# Minibinder variants against helicase BlpT

Target sequence: MEDKELITNATQLLSELNKSFQSCKQGRADDIRLQELQNTTLQELKKAEKLNNSILIDLEKFYQRTSLLIGLGSLKLNDQARTAWRNYDKFHYEHVKHVLTLYGPVFGF

Starting binder: GPSKKEKKVIRKILNPIKIQLRALEASADYYDDQIKNASNILTKTGKDTPKEYLKAMTDYKIHNHATFHLIQLYRFLKDLVAQ

Co-folded model of the target and the binder:
């Protein structure tokens, strides 16, 4: 998948999650945190011309922080938002996680 | 799925994992900023910054790998007790 297609796909996936999240957000601290994270990540994707390390780091940051909000926090997602999140989760696994792990040690895991 | 007794044991071990994930979360911005700063300097100068960049990338990947796998373990265990 070409860099331009990956940026477009990532943007579409985050936009769908943001849209579906609007219908279930309730103004809790974790809702505010996710909204800020979505806004920041979408802003960086809008500027992007290539899928460079900086964009990959932003996409990984979005994945890990959102995963922590869902897993550790009180973030509540309806079915539509959960589906959008699973779609991003698949994209991250296929296109983001593999790139980052290929360039570093896995020692100790 | 797991028995009622097994779920009770799993619930007890979720808290130490949560504490560890909170510790990883607390340092995440530091590693994110380090690798982005090193990447930006490399892009702007066009020069090799081999030791600083390699160290920042290595530290980021270790932290990122630990966080990712611990998130997966936590999610798996939490789903088991929810059954």

All structures and binding outcomes described here come from computation, not measurement.

## Trial 1: R22→W

R22, in the binder's first helix, rests against target L72. If you make R22→W in the starting design, predicted binding stays put.

Tryptophan meets the same leucine, and binder E25 gains contact with target R65. The arginine's hydrocarbon stem may already cover the leucine adequately. The start remains the parent, the best design so far and the base for the next trial.

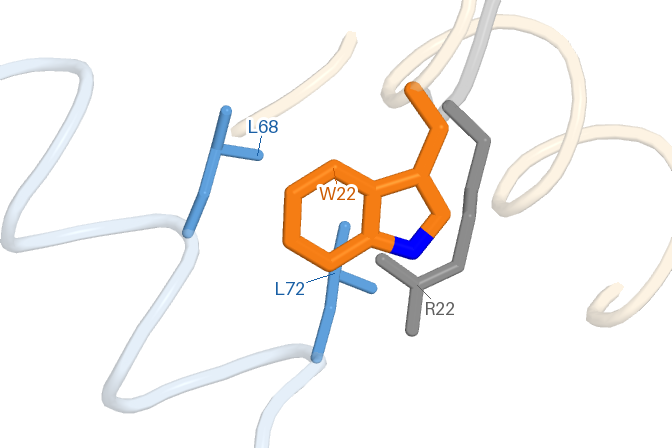
R22→W beside target L68 and L72, with the old side chain gray, the new one orange and target residues blue. These views use one predicted model apiece and draw its polar contacts as dashes; the text follows the consensus of the predictions, so the two can differ.

## Trial 2: H65→D

H65, in the binder's second helix, only grazes target T101. The binder carrying H65→D is predicted to far outperform the parent.

Aspartate forms a salt bridge with target K97, which also gains a hydrogen bond from binder N64. The benefit likely comes from giving a nearly idle position a charge that complements the lysine. This variant becomes the parent.

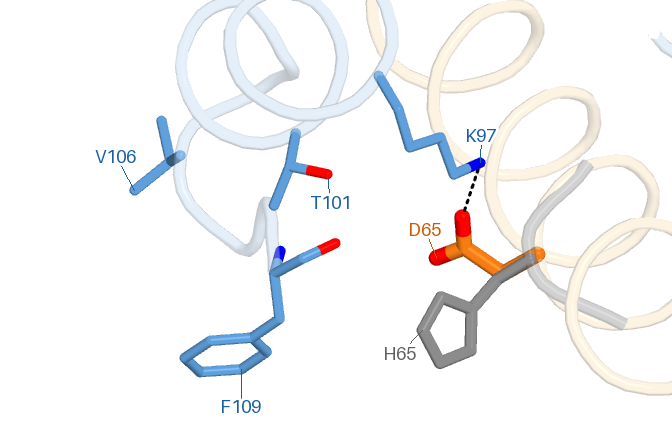
H65→D with target K97, T101, V106 and F109.

## Trial 3: D48→I + Y74→H

Binder D48 lies in a loop without lasting target contact, while Y74, in the second helix, covers target G71 and L72. Engineered into the parent, the pair tightens modelled binding.

I48 stays out of contact, H74 keeps target L72, and binder K78 now hydrogen-bonds to the backbone of target G71. The smaller ring may make room for that lysine, though neither change is tested alone. Both carry forward.

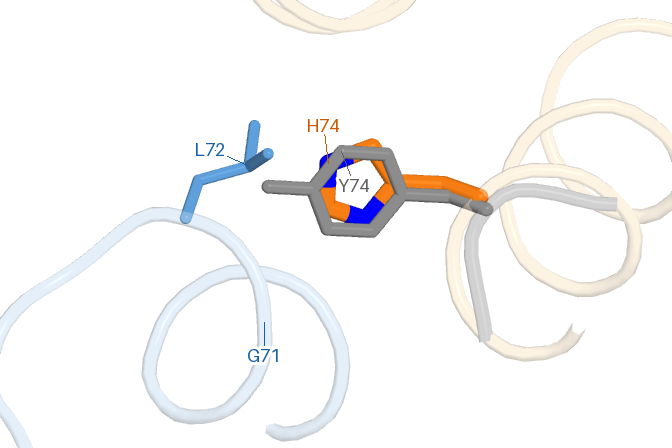
Y74→H next to target G71 and L72.

## Trial 4: E25→F + Y53→F + N64→Q

In the binder's first helix, E25 touches target L68. In the second, Y53 hydrogen-bonds to target N53, and N64 to target E60 and Q64. If you make all three changes, predicted binding drops sharply.

F25 spreads across target Q64, R65 and L68, while binder I71 loses that leucine. F53 lacks the hydroxyl for its hydrogen bond, and the longer glutamine keeps target E60 but retains only the backbone hydrogen bond with target Q64. Any of these could contribute, and the parent stands.

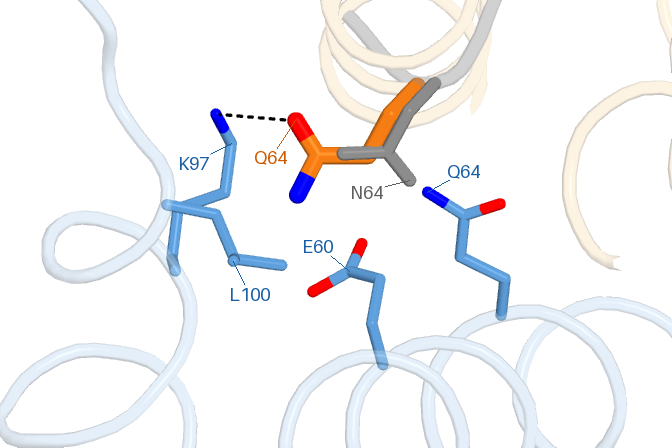
N64→Q among target E60, Q64, K97 and L100.

## Trial 5: R75→K

R75, in the binder's second helix, hydrogen-bonds to target Y63 and forms a salt bridge with target D89. The binder carrying R75→K is expected to match the parent.

Lysine keeps the salt bridge without the hydrogen bond, suggesting that the latter is dispensable. The parent retains arginine.

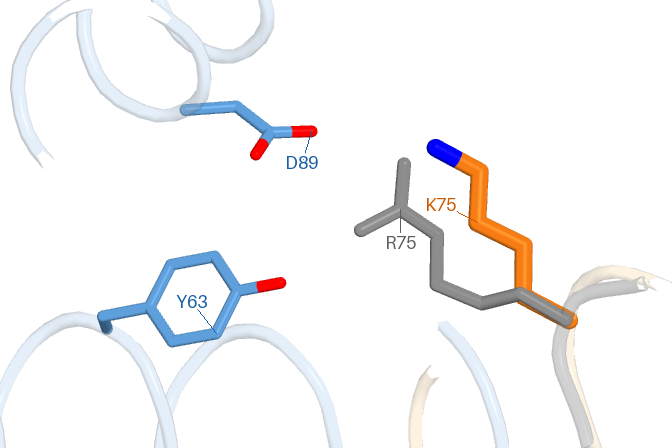
R75→K with target Y63 and D89.

## Trial 6: L21→P + R75→P

Binder L21, in the first helix, nestles against target L68 and L72, while R75 engages target Y63 and D89. Built into the parent, these prolines greatly loosen predicted binding.

The variant cannot be placed reliably on the target, so its contacts are unknown. Proline lacks a backbone amide hydrogen and probably disrupts one or both helices. Neither change is kept.

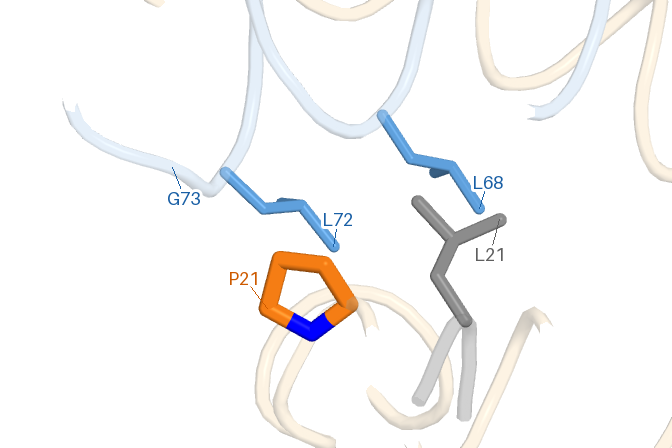
L21→P laid onto the parent's pose, near target L68, L72 and G73.

## Trial 7: L54→A

L54, early in the binder's second helix, has no consistent target partner in this parent. If you make L54→A, computed binding holds level.

Alanine touches target F107, and binder R22 hydrogen-bonds to the backbone of target L72, while binder D32 leaves target I57. These shifts may be minor or may cancel. Leucine stays.

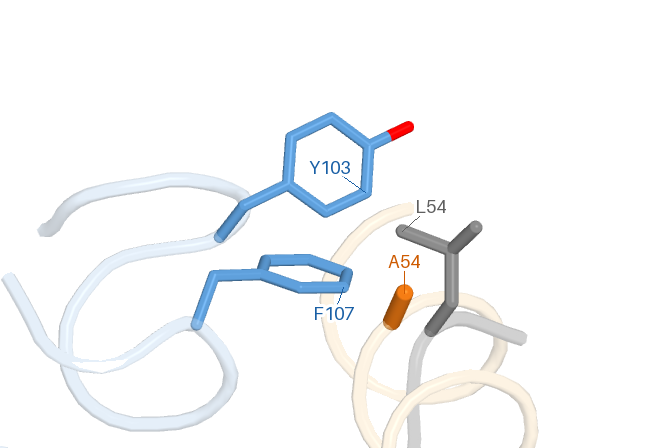
L54→A near target Y103 and F107.

## Trial 8: R22→P + K36→Y

In the binder's first helix, R22 touches target L72, while K36 lies along target I57 and pairs with the charge of target D58. The binder carrying both changes is predicted to fall far short of the parent.

The pose shifts. P22 has no stable contact, and Y36 keeps the lysine's partners but trades the salt bridge for a hydrogen bond. Binder K18 and E25 lose their target leucines, although binder L24 and A28 gain contacts. A helix distorted by proline is a plausible cause, but the lost charge may also matter. The parent is unchanged.

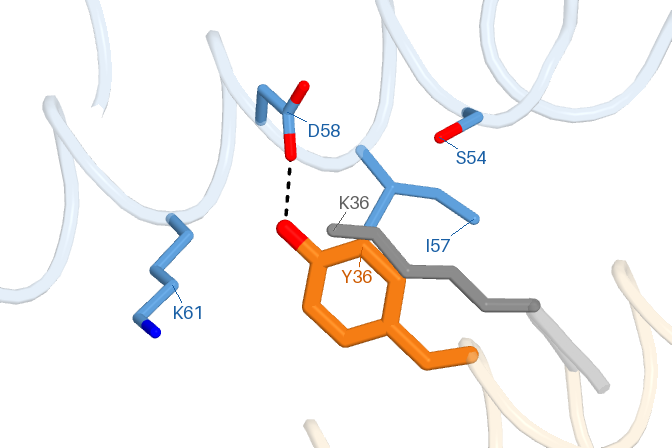
K36→Y among target S54, I57, D58 and K61.

## Trial 9: E25→F

Binder E25 lies against target L68. Introduced alone into the parent, E25→F loosens modelled binding.

The ring again reaches target Q64, R65 and L68, but binder L21 and I71 both lose that leucine. It seems to displace better packing, and it removes an acid near target R65. The larger loss in trial 4 suggests that Y53→F, N64→Q or both add a further cost there. Glutamate stays.

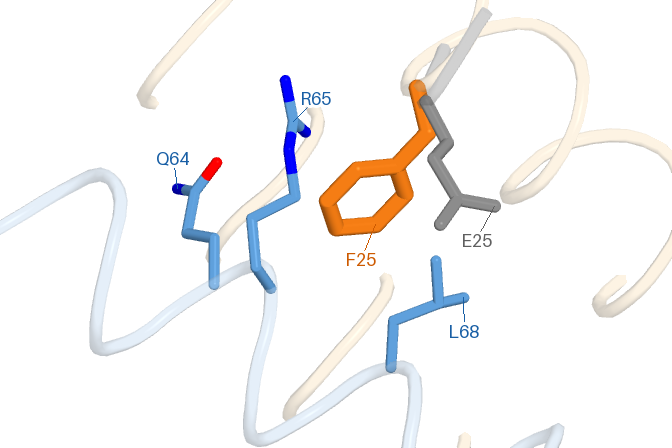
E25→F against target Q64, R65 and L68.

## Trial 10: F68→Y

F68, in the binder's second helix, sits among target Y63, H92, Y93 and K97. If you make F68→Y, predicted binding is essentially unchanged.

Tyrosine keeps all of these except target Y93. The shared aromatic ring probably does the work, with no net benefit from the hydroxyl. The parent keeps phenylalanine.

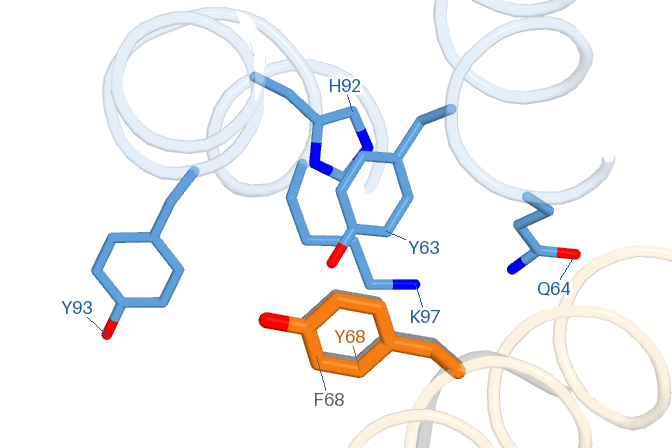
F68→Y with target Y63, Q64, H92, Y93 and K97.

## Trial 11: K18→R + T67→S

Binder K18, in the first helix, touches target L72, and T67, in the second, touches target Q64. The binder carrying both changes matches the parent in computed binding.

R18 meets the same leucine, and S67 hydrogen-bonds to the glutamine. Both conservative changes keep their partners, which likely explains the tie. Neither carries forward.

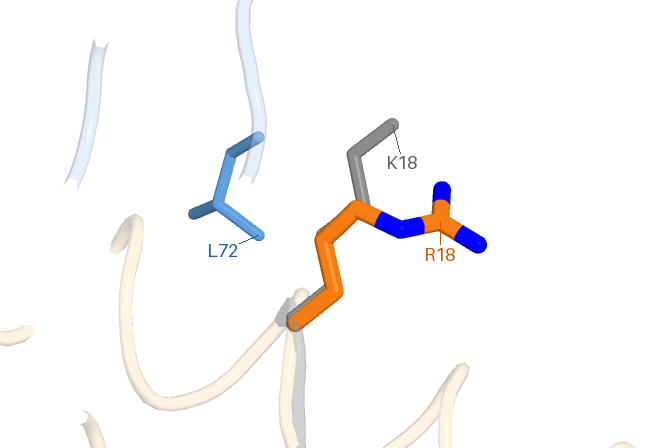
K18→R beside target L72.

## Trial 12: D32→Q + I35→G + N64→S

In the binder's first helix, D32 and I35 contact target I57, and D32 also forms a salt bridge with target R65. Binder N64 hydrogen-bonds to target E60 and Q64. Engineered into the parent, the three changes tighten predicted binding.

Q32 gives up the bridge and lies against target I57 and K61, G35 makes little contact, and S64 keeps its bonds to target Q64 alone. Binder K36 adds packing against target D58, while binder S39 reaches target N53 and hydrogen-bonds to the backbone of target S54. Smaller side chains may let the helices settle closer, but no single change can be credited. All three enter the parent.

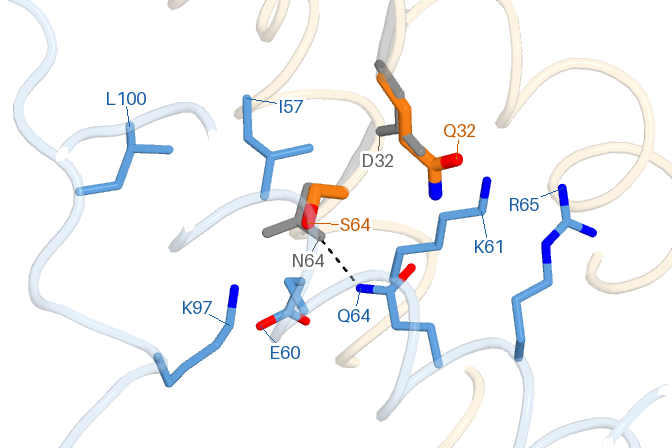
N64→S and D32→Q with target I57, E60, K61, Q64 and R65.

## Trial 13: A26→K + Q32→D + L54→A

A26, in the binder's first helix, has no regular target partner. Q32 touches target I57 and K61, and L54 now touches target L102 and Y103. If you make these changes, expected binding stays about the same.

K26 remains unengaged, D32 regains its bridge to target R65, and A54 keeps only target Y103. The tie hints that glutamine at binder position 32 is not essential to the preceding gain. The parent stands.

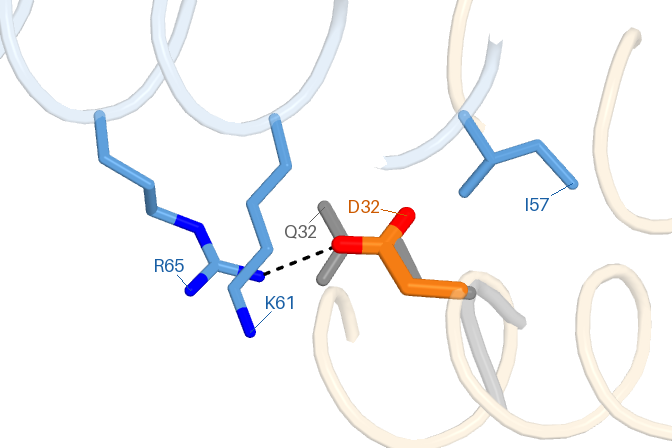
Q32→D near target I57, K61 and R65.

## Trial 14: G35→L + N40→T

In the binder's first helix, G35 just brushes target I57, and N40 hydrogen-bonds to target S54. The binder carrying this pair is predicted to perform on a par with the parent.

L35 restores packing against target I57, but binder T40 and S39 both let go of target S54. New hydrogen bonds join binder S39 to target N53 and binder S64 to target E60. Gains and losses apparently balance, and neither change is kept.

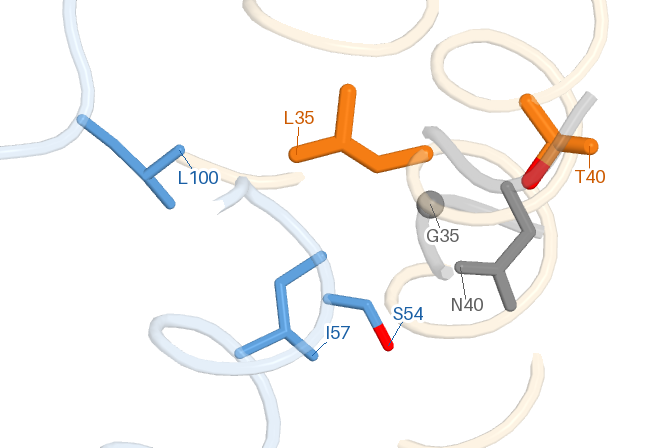
G35→L and N40→T with target S54, I57 and L100.

## Trial 15: K18→L + F68→M

Binder K18 leans on target L72, and F68 fits against target Y63, Y93 and K97. Placed in the parent, these changes weaken modelled binding.

L18 keeps its partner, whereas M68 touches only target Y63 and Q64. Binder D65 loses its salt bridge to target K97, and binder Q72 its hydrogen bond to target Y63. Losing the rigid ring may unsettle these neighbors, though K18→L cannot be excluded as a cause. The parent is retained.

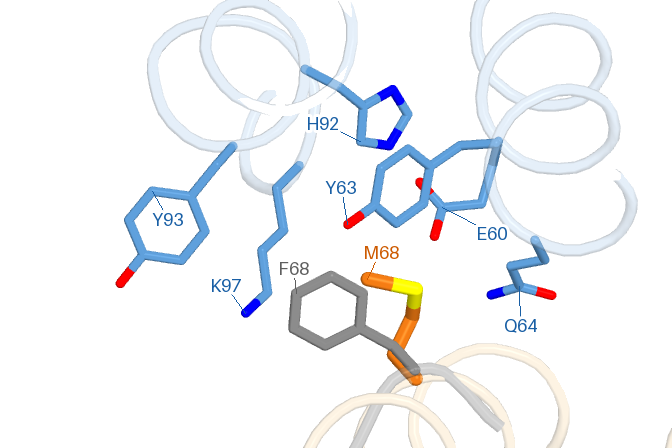
F68→M among target Y63, Q64, H92, Y93 and K97.

## Trial 16: E25→S + I71→W

Binder E25 touches target L68 and now forms a salt bridge with target R65. I71, in the binder's second helix, contacts target Q64, S67 and L68. If you make both changes, predicted binding goes down.

S25 offers the arginine only a hydrogen bond. W71 leaves target Q64 and extends to target G71 and L72, while binder R22 loses that leucine. Lost charge pairing, crowding or both could be responsible. Neither change carries forward.

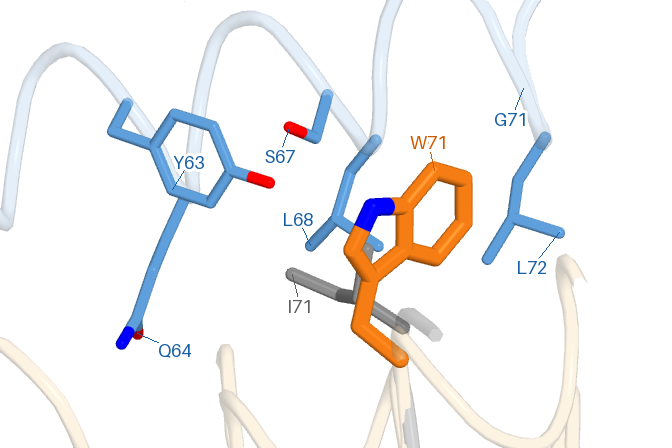
I71→W with target Q64, S67, L68, G71 and L72.

## The best design and what the target favors

The best design comes from trial 12 and is predicted to bind far better than the start, with a confidently modelled interface. It carries D32→Q + I35→G + D48→I + N64→S + H65→D + Y74→H.

Final sequence: GPSKKEKKVIRKILNPIKIQLRALEASADYYQDQGKNASNILTKTGKITPKEYLKAMTDYKIHSDATFHLIQLHRFLKDLVAQ

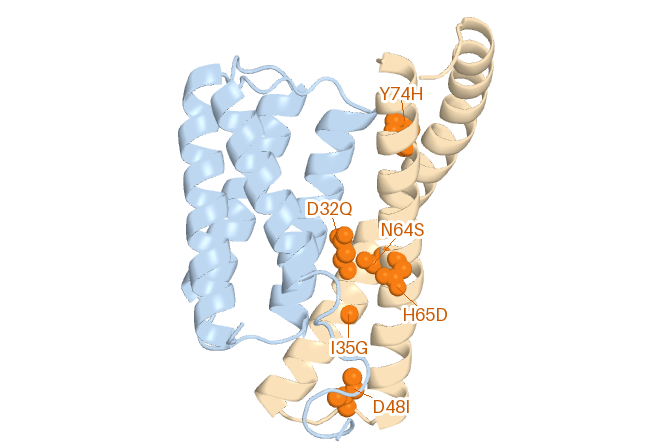
The final complex, with the target pale blue, the binder pale orange and side chains that differ from the start as orange spheres.

The predictions most clearly favor an acid at binder position 65, facing target K97. Beside it, they appear to favor an aromatic ring at 68, either phenylalanine or tyrosine. Aliphatic binder residues L21 and I71 cover the patch around target L68 and L72. Binder E25 and D29 complement target R65, binder K36 pairs with target D58, and either arginine or lysine at binder position 75 serves target D89.

Within the binder, serine at 64 and histidine at 74 are favored only as parts of combinations, while positions 32, 35 and 54 look tolerant. The predictions argue against prolines in the binder's helices and phenylalanine at 25 and, less certainly, against tryptophan at 71 or removing the ring at 68.